# Side-chain changes in a minibinder against a DUF6941 family protein

The binder covers two β-strands of a DUF6941 family protein from Burkholderiaceae, along with the acidic, proline-rich segment that links them. This surface offers backbone groups for strand pairing and several nonpolar side chains for packing.

Target sequence: MEEITCFERSVSALFCDDIRHEVGGKVSLIGVYQHVALVPTFPARQGKLAVFVTCNSPKSKPFKRLTVKIYRDDNIQSQATFEPPQDAWESPGMLVTVANVFVMEQILIERETVFRIRAIFDDEEVLSSPALTFKAPHLAASRPPK

Starting 68-residue minibinder: MKKKKWTIKRIEASVDEEGYVWVDVWAESEDGEEHYLWVQLPKGKDPEEAAEKMAEEIEEKGITIESV

Here is the predicted structure of the unmutated complex.
């Protein structure tokens, strides 16, 4: 398929319950969420929360440094900074892809909470992906939040 | 503002079903959280050489992982 031109960078994120390494260098994403994670009530203990982040850049827009940040509401929960090797820019195709997986454990979610991703290329271009929001049904025991 | 200590546990390279070389980095925090990172390289690279080269570059340029 010929995309006309892929001159723009992109980031995608998939939130899931767990990630497993598979035979042959593959990974499996287990329990992938769309945009809402329903919990019976707050506070909720999330034993694991994994995030698979794919960052793409066209070879016409190389970068030296990529930082991926996971926000829990307005606070940084986790981040990683990576400088890809020069060989990555010599791969065939129009894009270089850097994938990141964050596996967070024993997260106590006290109220409706939004997890979001930001990818920062060379401290210049910032991209975001759709968020994951933890919600409880309005009839849950956490309904008096005040 | 406590930051966890992170350690790189593994750097590996492999060839996928289409012939692309992938380099994978796995890191683990002191309390067992994990981070995986991978990047695609051109076809035809020797995976052992690619892994050695990546290990050298990470030691020089590094990867920084921080979490609370």

All structures and outcomes here are computed, and none comes from a measurement.

At the start, binder strand 3 pairs with target A99, V101 and V103, and strand 4 with target Q77, Q79 and T81. Binder L37, M54 and I63 gather around target F82. Below, residues belong to the binder unless marked as the target's, and each round is compared with the running best.

## Round 1: G32->R + Y36->I + S67->T

These three changes are computed to be strongly unfavorable. In the starting design, Y36 on strand 3 lies against target H21 and V101, S67 meets target S78, and G32 grazes target E105. The variant cannot be placed reliably, so contacts cannot show which change is responsible.

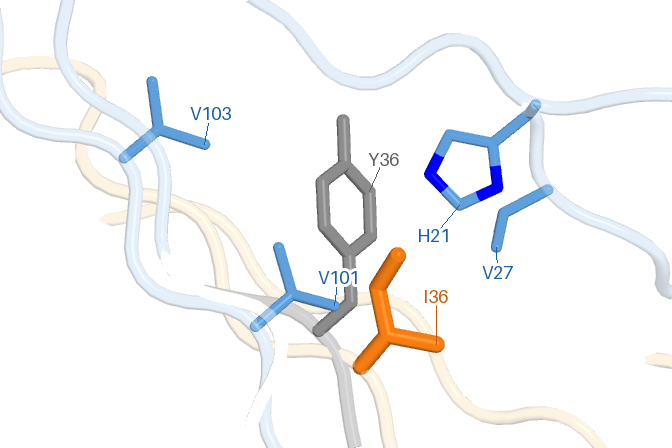
Y36->I, with the old side chain gray, the new one orange, and target H21, V27, V101 and V103 blue. Here and below, any dashes link polar atoms that lie close in one sampled model; only those that persist from model to model count as bonds in the text.

## Round 2: E33->K + L37->F + E57->V

The computed effect is again strongly unfavorable, and no dependable complex emerges. Originally E33 contacts target M104 and E105, L37 sits among target F82, V98 and N100, and E57 in helix 1 touches target P85. A phenyl ring may crowd the leucine's site, although that change is not tested alone.

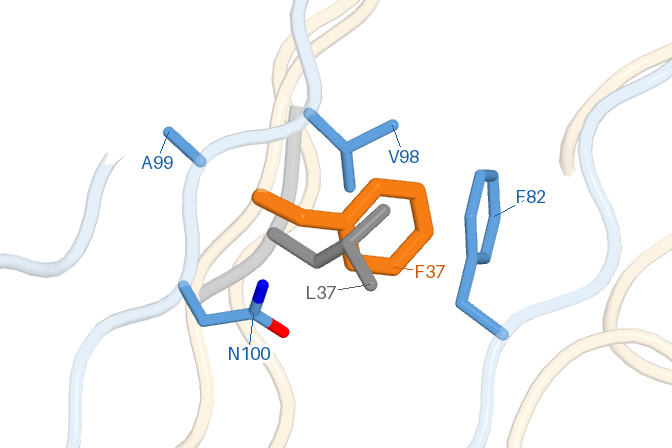
L37->F among target F82, V98, A99 and N100.

## Round 3: Y36->N + L41->F

This pair is computed to be unfavorable. It removes the ring beside target H21 and V101 and enlarges a loop residue resting on target D87 and A88. The new binding arrangement is too uncertain to explain the result.

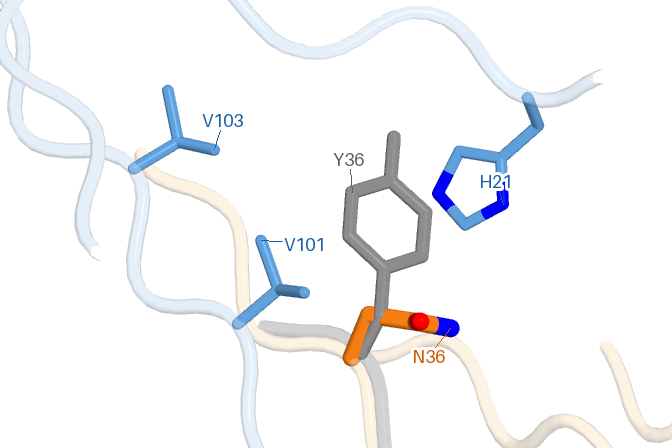
Y36->N beside target H21, V101 and V103.

## Round 4: P42->H + T64->L

Together, these changes are computed to be unfavorable. Loop residue P42 originally lies against target D87, E90 and S91, while T64 on strand 4 pairs with target T81 through its backbone. Without a trustworthy placement of the variant, the cause stays open.

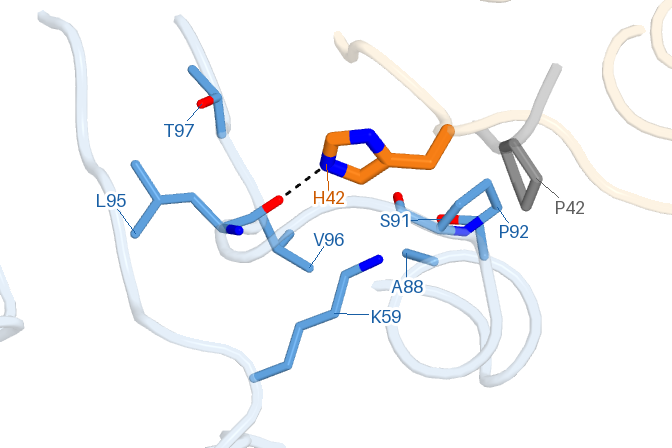
P42->H near target A88, S91, P92 and L95.

## Round 5: Q40->I + K61->R

The pair is computed to be neutral and is not kept. K61 only rests against target E83, whereas arginine forms a salt bridge with it. Position 40 remains marginal, brushing target T97 and no longer target A88. Competition from water may limit the value of the new ion pair.

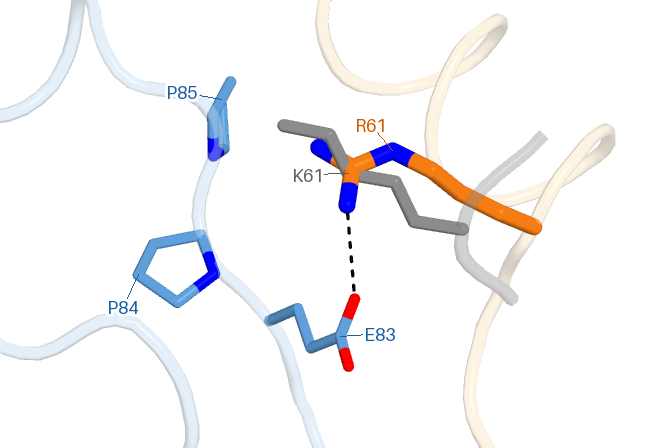
K61->R beside target E83, P84 and P85.

## Round 6: E17->R + P42->D

These changes are also computed to make little difference, and neither is kept. Position 17 has no lasting target contact in either form. D42 trades the proline's contacts for packing with target G93 and hydrogen bonds to the backbone of target M94 and L95. However, K45 loses its salt bridge to target D87, and E57 comes near that like charge, so gains and losses plausibly cancel.

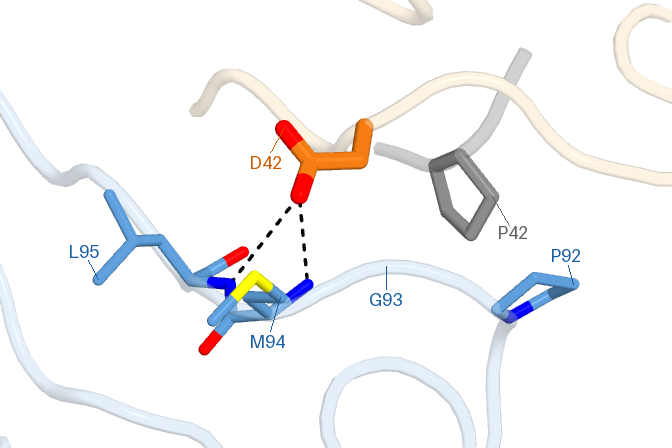
P42->D near target P92, G93, M94 and L95, with the old binder laid onto the new pose.

## Round 7: Y36->L + L37->D + V39->I

This revision of strand 3 is computed to be strongly unfavorable, with no credible placement on the target. A likely cost is the aspartate, which puts a charge where leucine met target F82 and V98. Losing the Y36 ring or enlarging the lightly engaged V39 may also contribute.

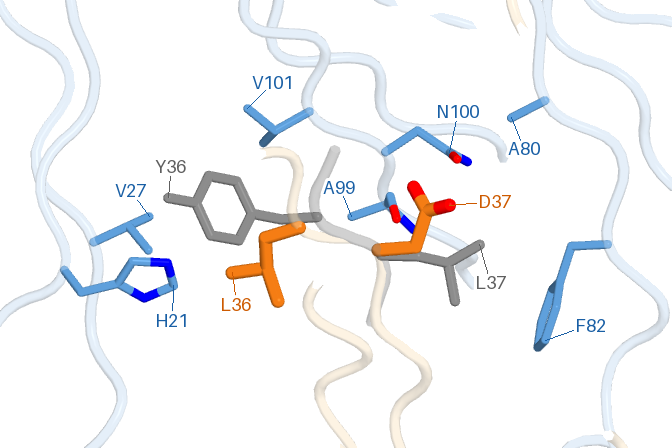
Y36->L + L37->D near target H21, F82, N100 and V101, with the variant laid onto the earlier design's pose.

## Round 8: Y36->N + I63->L

The combination is computed to be favorable and replaces the starting design as the running best. N36 gives up the tyrosine's packing with target V101 but keeps the backbone pairing and adds a hydrogen bond to target H21. On strand 4, L63 contacts target F82 as isoleucine did, perhaps with a better fit. Because Y36->N also appears in the unfavorable round 3, the accompanying change evidently matters.

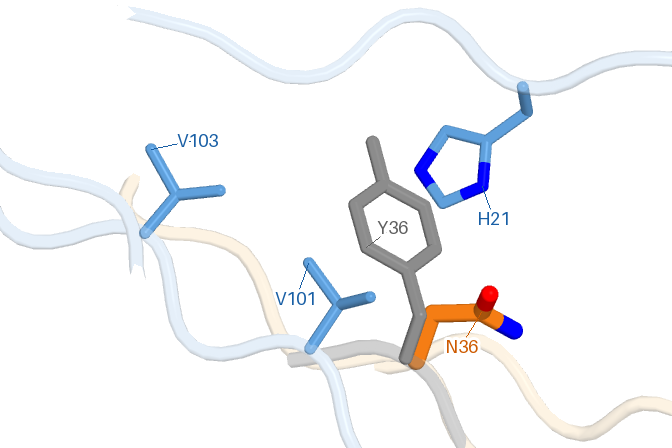
Y36->N with target H21, V101 and V103.

## Round 9: L37->M + Q40->S + L41->F

Against the new running best, this set is computed to be unfavorable. Each changed residue gains something: M37 reaches target V98, S40 hydrogen-bonds to the backbone of target T97, and F41 adds target P85. Elsewhere, N36 loses its hydrogen bond to target H21, Y20 leaves target P92, and E33 leaves target M104. Those losses may outweigh the local gains.

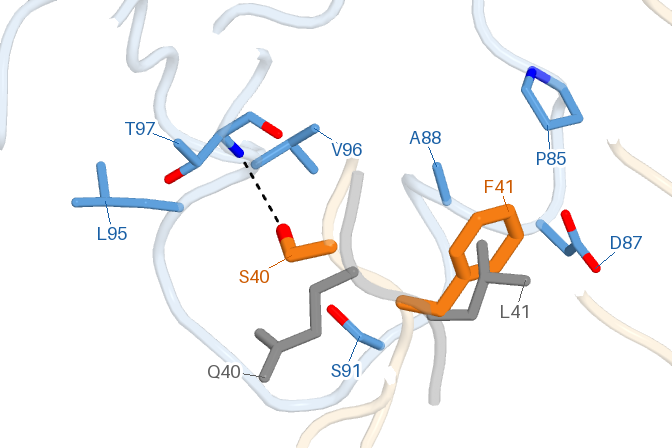
L41->F + Q40->S near target P85, D87, A88 and T97.

## Round 10: P42->I + E57->W + V68->A

An unfavorable effect is computed for this trio. W57 packs against target E83 and P85 and hydrogen-bonds to the former's backbone, where glutamate made only a glancing contact. But I42 retains only target S91, and A68 loses both pairing and packing with target Q77. Loosening the loop and chain end may mask any benefit from tryptophan.

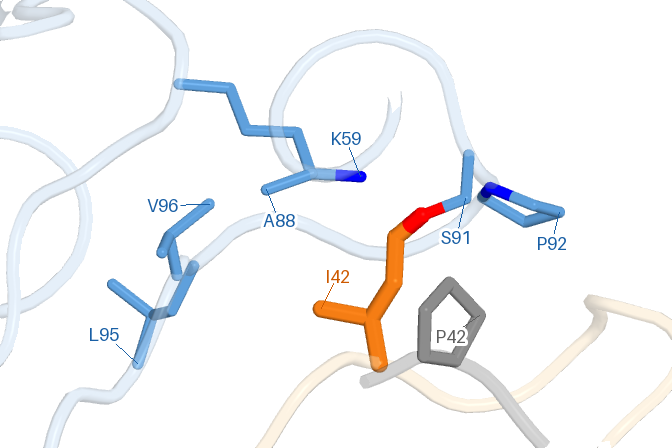
P42->I near target A88, S91 and P92, with the old binder laid onto the new pose.

## Round 11: E34->A + L63->E + T64->P

These changes are computed to be highly unfavorable and leave the complex poorly defined. Beforehand, E34 pairs with target V103, T64 pairs with target T81, and L63 touches target F82. Proline lacks the amide hydrogen used in strand pairing, and glutamate is a poor partner for a phenyl ring, so either could disrupt strand 4.

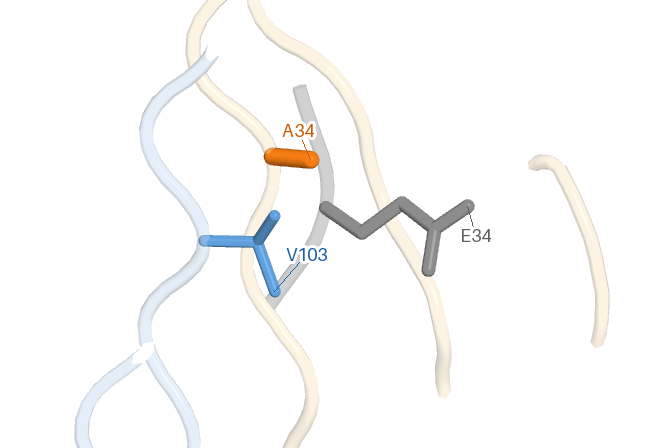
E34->A beside target V103.

## Round 12: H35->F + E57->W

Computed to be favorable, this pair joins the running best. On strand 3, F35 gives up the histidine's hydrogen bonds to target N100 and V101, keeps packing with target N100 and F102, and adds target A80. W57 engages target E83 and P85 as in round 10. Both rings plausibly cover nonpolar surface more fully, but their contributions cannot be separated.

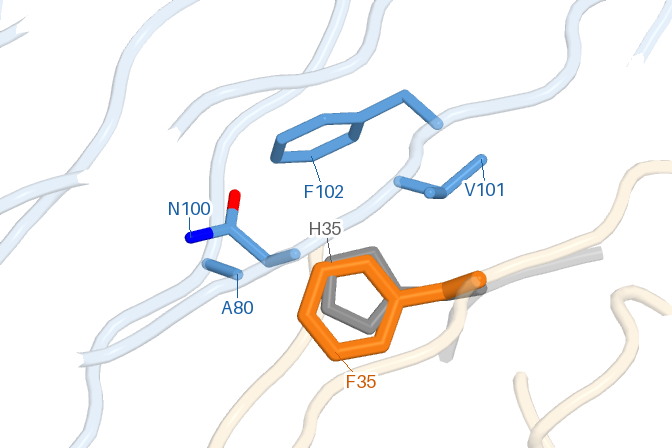
H35->F among target A80, N100, V101 and F102.

## Round 13: W38->V + M54->E + G62->V

The computed outcome is strongly unfavorable. V38 still pairs with the backbone of target A99 but loses the tryptophan's packing with target V27, F52, A99 and V101. In helix 1, E54 abandons target F82 and P85 and brings a like charge near target D87. V62 preserves the backbone bond to target E83. Backbone bonds apparently cannot make up for the missing nonpolar contacts.

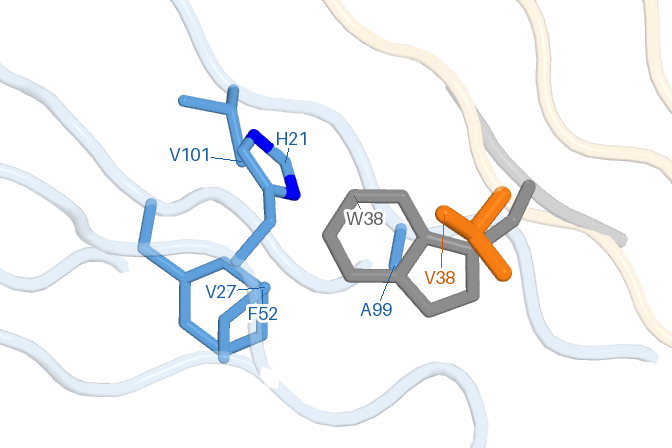
W38->V among target H21, V27, F52, A99 and V101.

## Round 14: E33->L + L63->K

This pair, too, is computed to be strongly unfavorable, and its position on the target is unresolved. In the running best, E33 touches target M104 and bonds to the backbone of target E105, while L63 meets target F82. Together with round 11, the result suggests that position 63 tolerates neither charge, though neither is tested alone.

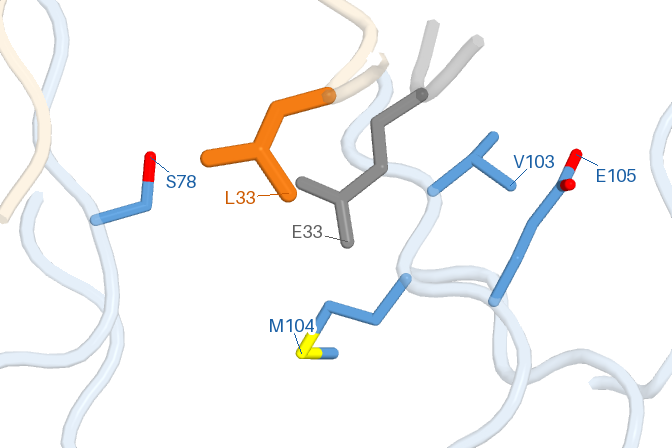
E33->L near target S78, V103, M104 and E105.

## Round 15: N36->E + L37->R

A large unfavorable effect is computed for these neighboring changes. The contacts explain little of it: E36 hydrogen-bonds to target H21 and R37 keeps the leucine's partners, target F82 and V98, although M54 loses target F82. The penalty may come from holding a charged arginine in nonpolar surroundings.

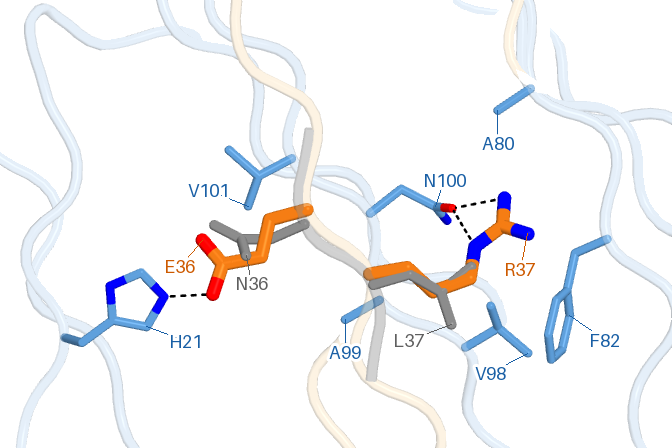
N36->E + L37->R near target H21, F82, V98 and V101.

## Round 16: E33->Q + Q40->Y + G44->D

This set is computed to be favorable and is carried forward. Q33 only skims the target, giving up the packing with target M104 and the hydrogen bond to target E105. Y40 stays peripheral, and D44 makes no persistent contact. Elsewhere, W22 gains target G24 and G25, while F35, L41 and P42 shed some packing. Removing a negative charge near target E105 might help here, but the contacts offer no clear explanation.

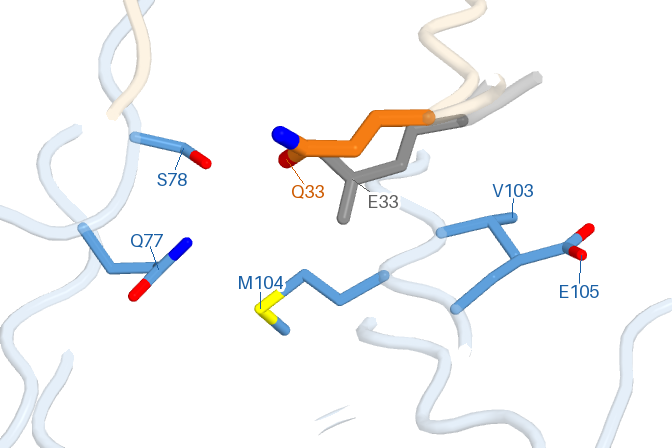
E33->Q near target Q77, S78, V103, M104 and E105.

## Y36->N + I63->L + H35->F + E57->W + E33->Q + Q40->Y + G44->D

The best design overall combines the changes from rounds 8, 12 and 16, and is computed to be far more favorable than the start, with a confidently predicted interface.

Final sequence: MKKKKWTIKRIEASVDEEGYVWVDVWAESEDGQEFNLWVYLPKDKDPEEAAEKMAEWIEEKGLTIESV

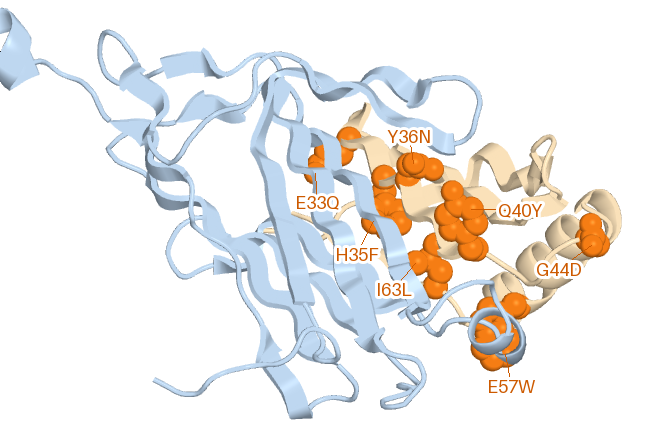
The final complex, with the target pale blue, the binder pale orange, and side chains that differ from the start as orange spheres.

## What the target wants from a binder

The predictions favor a binder that pairs with both target strands, through the backbones of positions 34, 36 and 38 and of 64, 66 and 68. Because every change comes in a group, side-chain preferences are inferences. The favored pattern surrounds target F82 with nonpolar L37, M54 and L63, and sets the large W38 against target V27, F52 and V101. It also places aromatic F35 by target A80 and F102, W57 by target E83 and P85, and a small, neutral polar residue at 36.

The predictions argue against charges at 37, 54 or 63, a small side chain at 38, phenylalanine at 41 and proline at 64. Added polar contacts at the rim bring no net gain in rounds 5 and 6, so preserving strand pairing and nonpolar packing appears to come first.